An antibody Fv against the UPF0122 protein A2V59_01550

The surface covered by this antibody fragment was a largely helical face of A2V59_01550, a UPF0122 protein from the Terrabacteria group. Aromatic and aliphatic side chains lay there among glutamates and arginines, so the binder faced both nonpolar ground and charges of either sign. All structures and binding outcomes described here were predicted by computation, and none was measured.

Target sequence: MDRELTERLRVIRLFDTYGRLLSIRQQRLLRLYYHDDLSLSEIAEQDEVTRQAVFDALHRSTEELERLEASLQVMESRRQLIGRLNALATALRRLRERVGADVVAEVEQELDALRRTAG

Starting binder: VH: QVQLQQSGPRLVRPSQTLSLTCAISGDSVSSTSAIWSWIRQSPSRGLEWLGRTYYKGVWINKYAVSVESRITVNPDTSRNQFTLQLNSVTPEDTALYYCARSSDEDNDFHVFYYWGQGTLVTVSS VL: QSALTQPASVSGSPGQSITISCTGTSSDEFGDSYFHWYQQHPDKAPKVLLYEDSKRASGVSSRFSGSKSGNTASLTISGLQAEDQADYHCQSALLPGIAVFGGGTKLTVL

Structure prediction before any mutation:
């Protein structure tokens, strides 16, 4: 995966996970830059501040997101949960072959719902 | 005034783990104004930032995507040092490895003012 | 390959001015970033020359100057001297807090 896209997607995932813990200004800046794809110059012109000020504010905002993940590990915990659910799905498919689809159907439905909730 | 002294083996076999240490004097590894990085240099790739560790009430790490699955950077407050571990090395990991310090207080520039002396690590059978 | 492109080598005679370019592969990413420059003599660690595109590090001669236009940064050395013979590296300081280096430029003083 391209480095630029990978880093951008990581910040977006962190913002989706922890963004409500940031200040309103931080949330707005991250949305403008990472979701709305405005340049630092465009944001700076809109806010009547320097490009440097926008760069510094975005950097501090992404550092706070990384600090939150380092402390809380919500994204890492979710990744591990998805992995365990996928392993369980594999095991359940093997059981389905032994006992028939109608025997495991309700469990399969609940597992699919859990995987959607975790994803 | 800040000085970085590197140590570690110079020859590592393929598939093994490369481990390097950077001892710090003139600053604390847990200084909230400091960011501690590993950077390597090879003829084919030039300088390449690998990752960093730093302290902001908790330890925060960030790694370059190219090595993210294999790298760990660990602080050691009792010895005032930080280490690089790079797992599953191949000959492409042969390089001159540097530790470096940048400042969080000089805001968001990631300028590396202090460097260790460098350690040439060869990955070969 | 590096996401920052530098010429592999440049040369100049004493007293001349030379310019080393550093171009990012994407103007969307590198057009908004800061660039830093390092000088590296043989068997030595890099030493910072310029930061934030054009600011000189402490103790660096005013013969070293920098500029940026879009996704291309430039290092200019005026009044070239023998001790300027070294490798020169550009670095971009990207969001979210990552460093990317160019491939390096070897300067030969003729």
């Amino acid at each position: 995966m391209d480095r630029e896209l990978t880093e951008r997607l990581r910040v977006i995932r962190l913002f989706d996970t922890y963004g409500r813990l940031l200040s309103i200004r931080q949330q707005r800046l991250l949305r403008l830059y990472y979701h709305d794809d405005l340049s630092l110059s465009e944001i700076a012109e809109q806010d009547e501040v320097t490009r440097q000020a926008v760069f510094d504010a975005l950097h501090r905002s992404t550092e706070e997101l990384e600090r939150l993940e380092a402390s809380l590990q919500v994204m890492e915990s979710r990744r591990q949960l998805i992995g365990r659910l996928n392993a369980l799905a594999t095991a359940l498919r093997r059981l389905r072959e032994r006992v028939g689809a109608d025997v495991v159907a309700e469990v399969e439905q609940e597992l699919d719902a859990l995987r959607r909730t975790a994803g | 005034q800040v000085q970085l002294q590197q140590s570690g083996p110079r020859l590592v076999r393929p598939s093994q783990t490369l481990s390097l240490t950077c001892a710090i004097s003139g600053d604390s590894v847990s200084s909230t104004s400091a960011i501690w990085s590993w950077i390597r240099q090879s003829p084919s790739r030039g300088l390449e930032w690998l990752g960093r560790t730093y302290y902001k009430g908790v330890w925060i790490n960030k790694y370059a995507v190219s090595v993210e699955s294999r790298i760990t950077v660990n602080p050691d407050t009792s010895r005032n040092q930080f280490t690089l571990q790079l797992n599953s090395v191949t000959p492409e990991d042969t390089a001159l490895y540097y530790c470096a310090r940048s400042s969080d207080e000089d805001n968001d520039f990631h300028v590396f003012y202090y460097w260790g002396q460098g350690t040439l690590v060869t990955v070969s059978s | 390959q590096s996401a920052l492109t530098q010429p592999a080598s440049v040369s100049g005679s004493p007293g001349q001015s030379i310019t080393i370019s550093c171009t990012g592969t994407s103007s969307d990413e590198f057009g908004d970033s800061y660039f830093h420059w390092y000088q590296q003599h043989p068997d030595k660690a890099p030493k910072v020359l310029l930061y934030e595109d054009s600011k000189r590090a402490s103790g660096v001669s005013s013969r070293f100057s920098g500029s940026k236009s879009g996704n291309t940064a430039s290092l200019t050395i005026s009044g070239l001297q023998a001790e300027d013979q070294a490798d020169y590296h550009c670095q971009s300081a990207l969001l979210p807090g990552i460093a990317v280096f160019g491939g390096g430029t070897k300067l030969t003083v003729l």

HC and LC denote the binder's heavy and light chains, and numbering runs sequentially along each chain rather than by an antibody convention. In the starting model, CDR-H2 lay against target E63, E66 and R67, and CDR-H3 against target Q52 and H59. CDR-L1 reached target L40, R51 and Q52, while CDR-L3 met target R3, E7 and Y33. Each mutant was made from, and compared with, the incumbent, the best design up to that point.

1. The predicted affinity conferred by HC H110→F far exceeded that of the starting design, and the mutant became the incumbent. Both rings at this CDR-H3 position rested against target H59, so the gain plausibly came from phenylalanine being easier to bury than the polar histidine. Elsewhere, LC P96 gained contact with target E7 and HC V58 with target S71, although HC K62 lost its salt bridge to target E66.

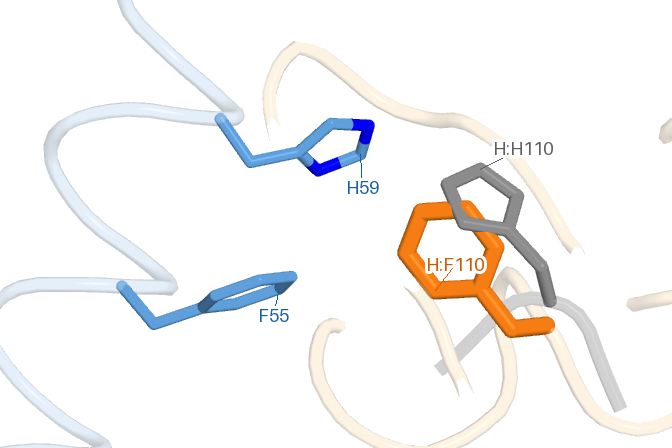
HC H110→F, with the old side chain in gray, the new one in orange, and target F55 and H59 in blue. Each close-up shows one of several predicted models, with close polar atoms joined by dashes; the text follows the consensus of the predictions, so the two can differ.

2. The LC L94→Q form was predicted to grip the target about as tightly as the incumbent, which was retained. Leucine and glutamine alike only grazed target F55 from CDR-L3, suggesting that polarity mattered little at so marginal a contact.

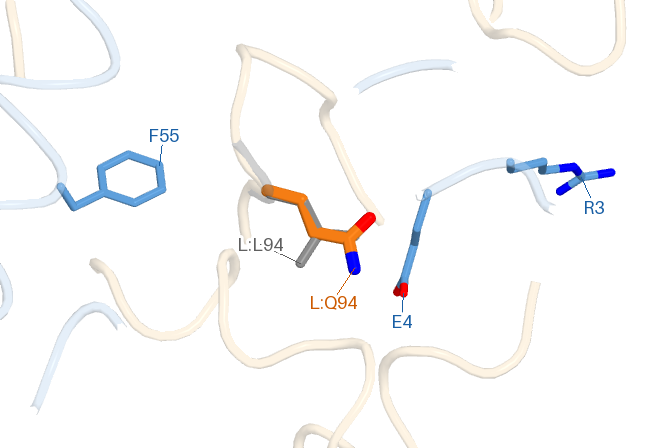
LC L94→Q with target R3, E4 and F55.

3. The computed effect of HC I60→H on binding was strongly negative. The CDR-H2 isoleucine had lain against target R67, whereas the mutant could not be placed reliably on the target. An arginine offers a hydrocarbon stem as well as a charged tip, and an aliphatic partner probably suited that stem better than a polar ring.

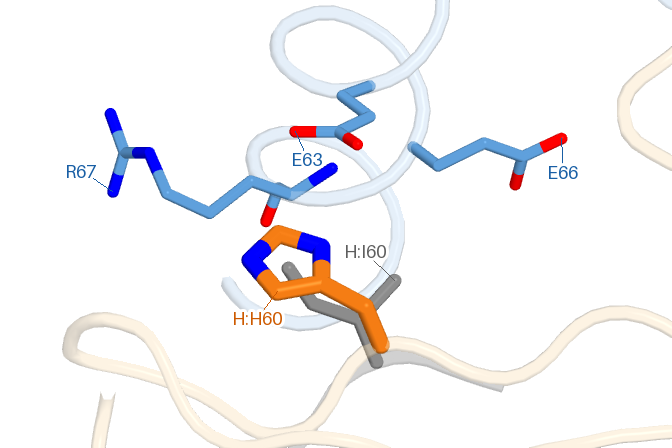
HC I60→H, laid onto the earlier design's pose, with target E63, E66 and R67.

4. With LC G97→E, the binder was expected to hold far more loosely than the incumbent. Glycine in CDR-L3 had scarcely reached target H59, while glutamate pressed against it and formed a hydrogen bond. However, the binder shifted, parting LC P96 from target T62 and breaking the backbone hydrogen bond from LC Y34 to target Q52. Making room for a side chain apparently cost more than the new bond returned.

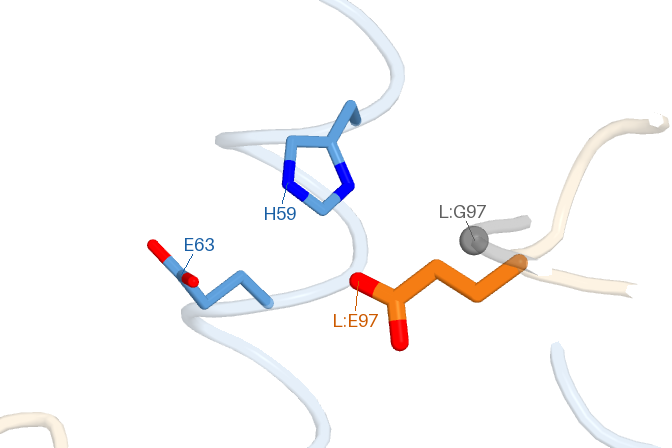
LC G97→E with target H59 and E63.

5. HC V58→L counted as a loss for predicted binding. The CDR-H2 valine had touched target S71, and leucine extended this contact to target R67 and A70. The broader contact did not explain the decline, though the longer side chain may have fitted less comfortably against the helix.

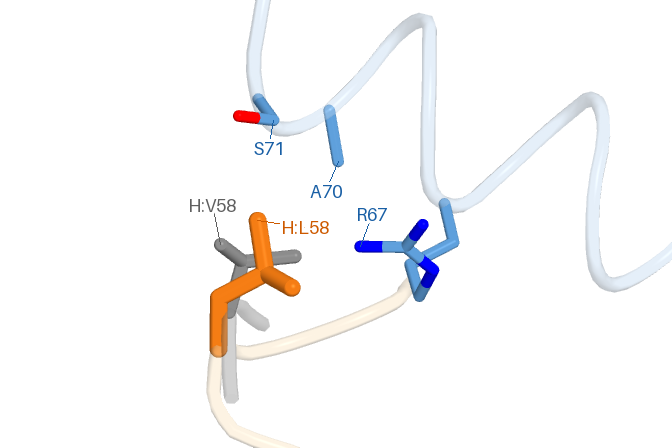
HC V58→L with target R67, A70 and S71.

6. The modelled affinity conferred by HC F109→Y roughly equalled that of the incumbent, and the mutation was not kept. Phenylalanine in CDR-H3 had leaned on target H59 and E63, whereas tyrosine met target F55 and H59 and hydrogen-bonded to the latter. LC E29 gained a salt bridge to target R3, but HC F110 lost contact with target H59, and LC D32 with target R51. The gains and losses seemed to cancel.

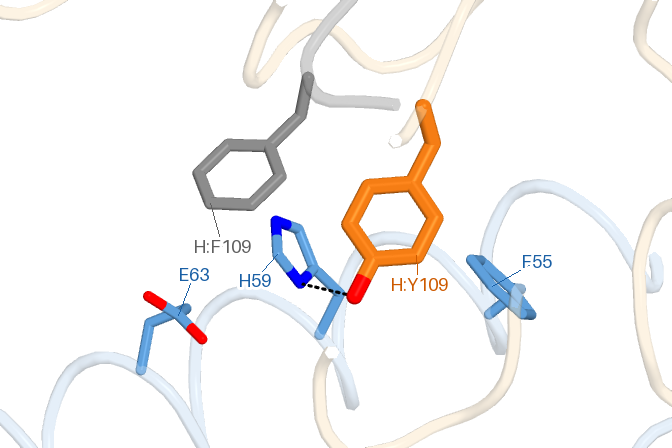
HC F109→Y with target F55, H59 and E63.

7. The HC D104→R form was predicted to grip the target far less tightly. The CDR-H3 aspartate had sat near the like charge of target E63, yet reversing its charge left no dependable model of the complex. Arginine may have been too bulky, or repelled by nearby target R60, since a charged group responds to all its neighbours.

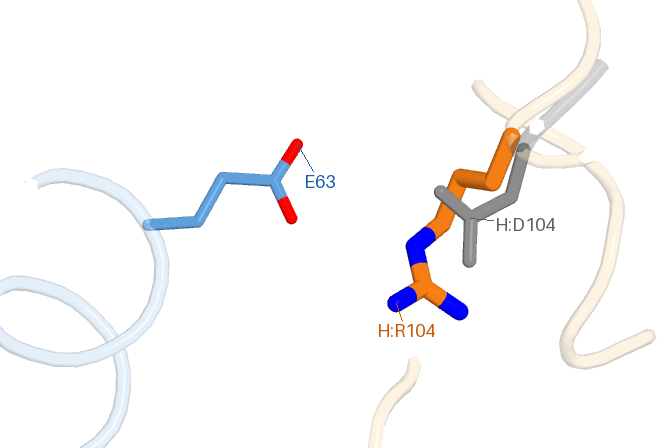
HC D104→R, laid onto the earlier design's pose, with target E63.

8. The computed effect of LC D28→S on binding was essentially neutral, and the incumbent stood. Aspartate in CDR-L1 had rested on S39 in a target loop, while serine made no lasting contact. That interaction appeared to contribute little in this background.

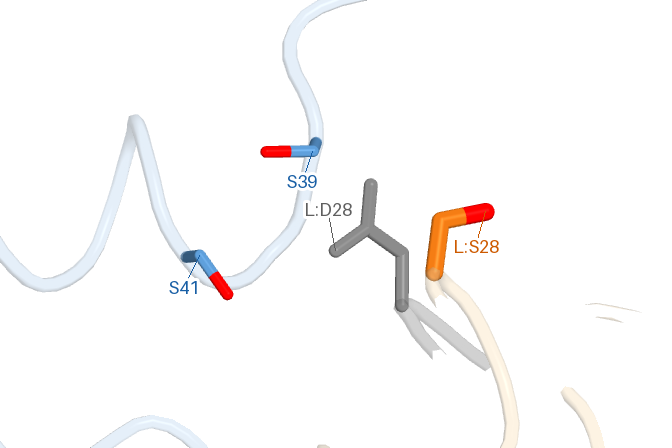
LC D28→S with target S39 and S41.

9. LC L95→Y gave a binder expected to be much looser than the incumbent. The CDR-L3 leucine had nestled among target Y33, L40, F55, L58 and H59, and with tyrosine no convincing arrangement emerged. This largely hydrophobic pocket probably lacked room for a rigid ring and its hydroxyl.

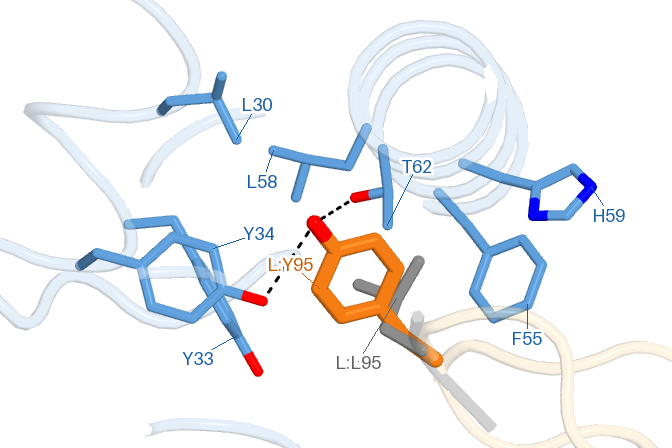
LC L95→Y with target Y33, Y34, F55, L58, H59 and their neighbours.

10. LC L94→Y amounted to a setback for predicted binding. A glancing contact with target F55 gave way to an equally faint one with target R3. Although HC F109 now reached target F55, HC F110 came away from target H59, and framework HC V65 from target R3 and E7. Since glutamine had been tolerated here, the ring's bulk was a likelier cause than its polarity.

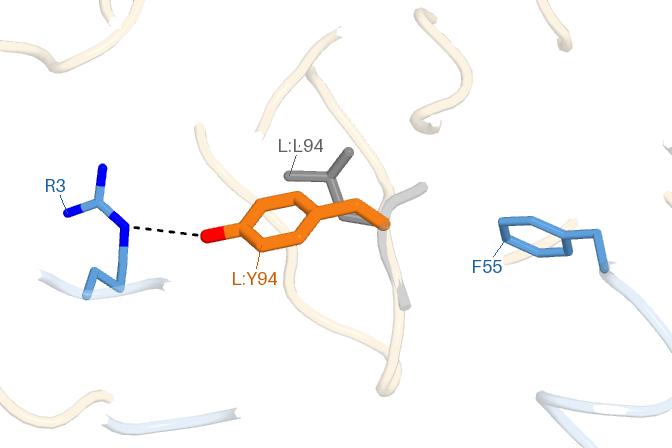
LC L94→Y with target R3 and F55.

11. The predicted affinity conferred by LC S33→A exceeded that of the incumbent, and the mutation was carried forward alongside HC H110→F. Serine in CDR-L1 had brushed target Q52 and F55, while alanine brushed target R51 and Q52, and LC Y34 lost its backbone hydrogen bond to target Q52. These contacts did not account for the gain. Removing a hydroxyl may have lowered the cost of shedding water on binding.

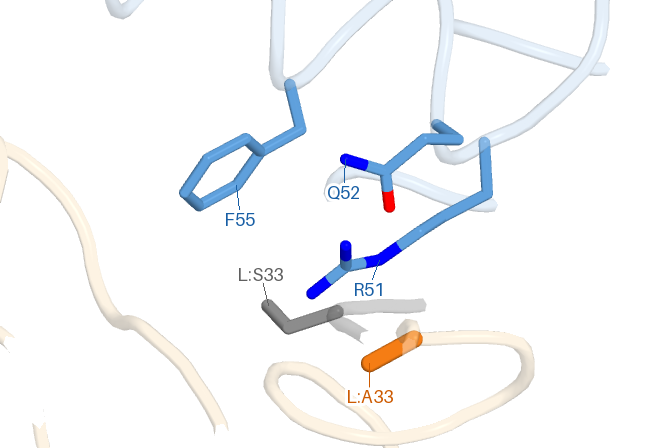
LC S33→A with target R51, Q52 and F55.

12. The LC F30→Y form gripped the target much less tightly in the prediction. The CDR-L1 phenylalanine had only skimmed target R51, which hardly explained why the mutant found no well-defined binding position. The ring may have supported the loop from within, where an added hydroxyl would be disruptive.

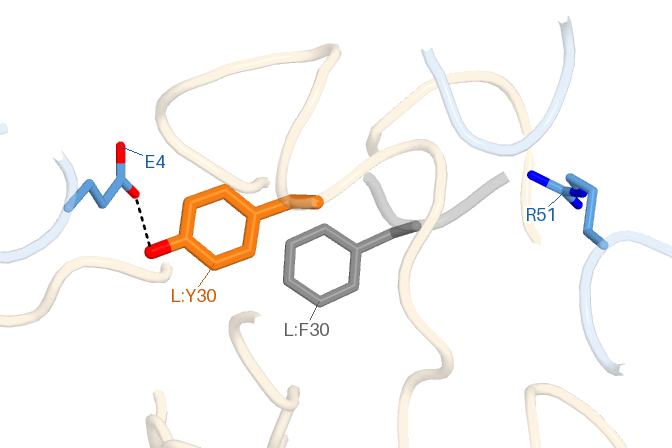
LC F30→Y with target E4 and R51.

13. The modelled effect of LC P96→R on binding was sharply negative. Proline had fitted against target E7, V11 and T62, but the arginine mutant could not be positioned with any certainty. A long, charged side chain probably both crowded this site and removed the restraint that proline imposed on CDR-L3.

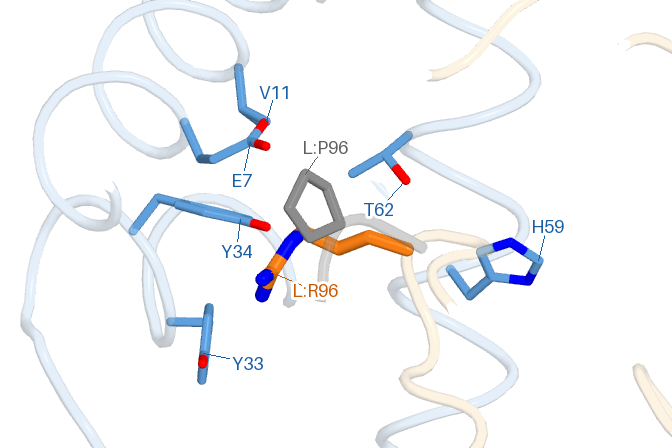
LC P96→R, laid onto the earlier design's pose, with target E7, V11, T62 and their neighbours.

14. With LC L95→R, binding was expected to be far weaker than the incumbent's. Leucine had filled the pocket around target Y33, F55 and L58, and arginine yielded no credible complex. Like tyrosine, it was probably too large, and it would also have brought a charge into nonpolar surroundings.

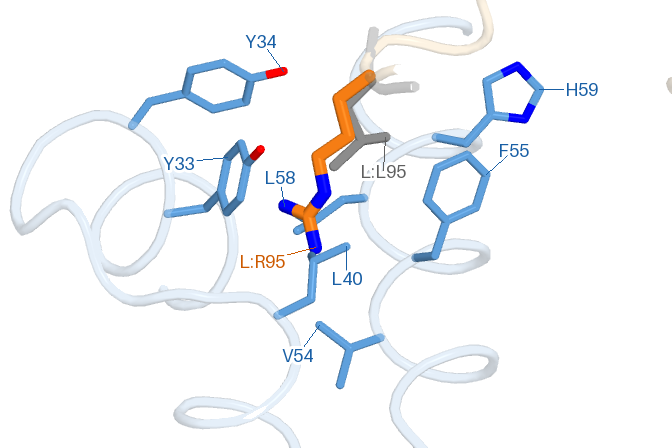
LC L95→R, laid onto the earlier design's pose, with target Y33, L40, F55, L58, H59 and their neighbours.

15. HC Y54→L rated as a loss for computed binding. The CDR-H2 tyrosine had hydrogen-bonded to target E63, which leucine only just reached. HC K56 gained contact with target E63 and R67, while HC V65 left target T6 and E7, and HC F110 left target F55. The simplest reading was that the target's carboxylate preferred a hydrogen-bond donor, which leucine could not supply.

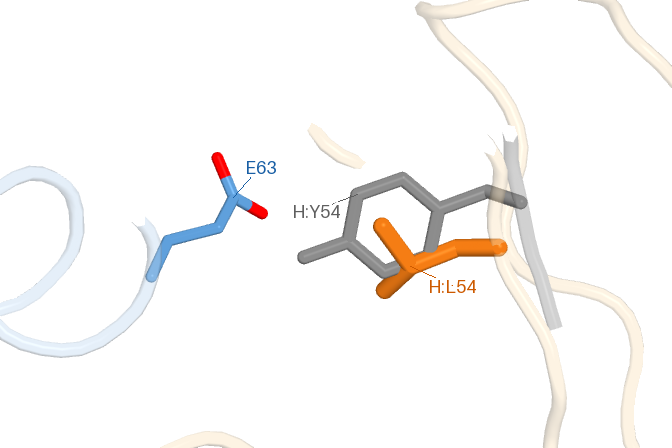
HC Y54→L with target E63.

16. The predicted affinity conferred by LC D32→S surpassed that of the incumbent, and the mutation was kept. Aspartate in CDR-L1 had made only slight contact with target R51 and Q52, whereas serine settled against target L40, R51 and F55. A small, neutral residue presumably approached this partly hydrophobic patch more easily than a carboxylate. Across the interface, HC R52 gained a salt bridge to target E63, and HC D106 exchanged its salt bridge with target R60 for a backbone hydrogen bond.

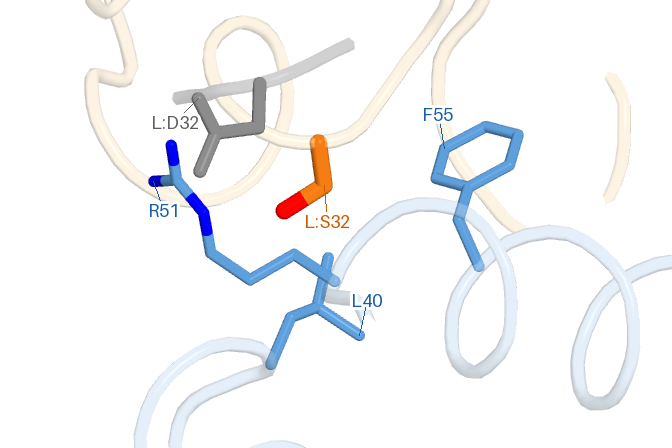
LC D32→S, with the old binder laid onto the new pose, beside target L40, R51 and F55.

The best design overall was HC H110→F + LC S33→A + LC D32→S. Its interface was modelled with confidence, and it was predicted to bind far better than the starting binder.

Final binder: VH: QVQLQQSGPRLVRPSQTLSLTCAISGDSVSSTSAIWSWIRQSPSRGLEWLGRTYYKGVWINKYAVSVESRITVNPDTSRNQFTLQLNSVTPEDTALYYCARSSDEDNDFFVFYYWGQGTLVTVSS VL: QSALTQPASVSGSPGQSITISCTGTSSDEFGSAYFHWYQQHPDKAPKVLLYEDSKRASGVSSRFSGSKSGNTASLTISGLQAEDQADYHCQSALLPGIAVFGGGTKLTVL

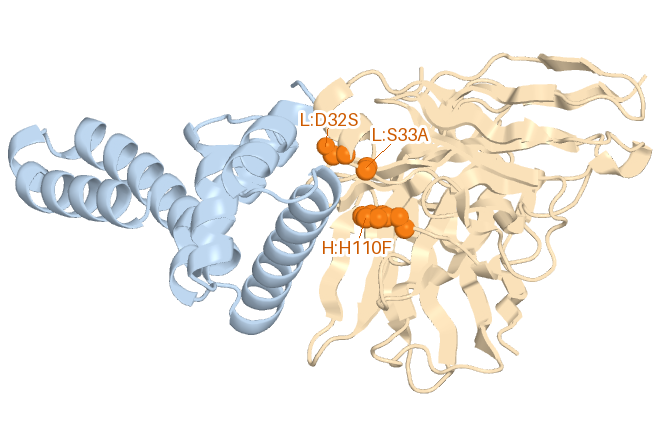
The whole final complex, with the target in pale blue, the binder in pale orange, and the side chains that differ from the start as orange spheres.

The predictions favored a closely fitted, nonpolar centre around target F55 and H59, with leucine in the pocket at LC 95, proline and glycine beside it at LC 96 and 97, and phenylalanine at HC 110. Near target L40, R51 and F55 they preferred small, uncharged residues, serine at LC 32 and alanine at LC 33. Along the target helix from E63 to S71, they favored a hydrogen-bonding tyrosine at HC 54 and the branched aliphatic residues HC V58 and HC I60. LC F30 was best retained, as was HC D104, which formed a salt bridge with target R60 in the final model.

Glutamine at LC 94, serine at LC 28 and tyrosine at HC 109 were tolerated without clear benefit. The predictions disfavored added bulk in CDR-L3 or at HC 58, a polar ring at HC 60, and arginine at LC 95, LC 96 or HC 104, even where a target glutamate lay close by.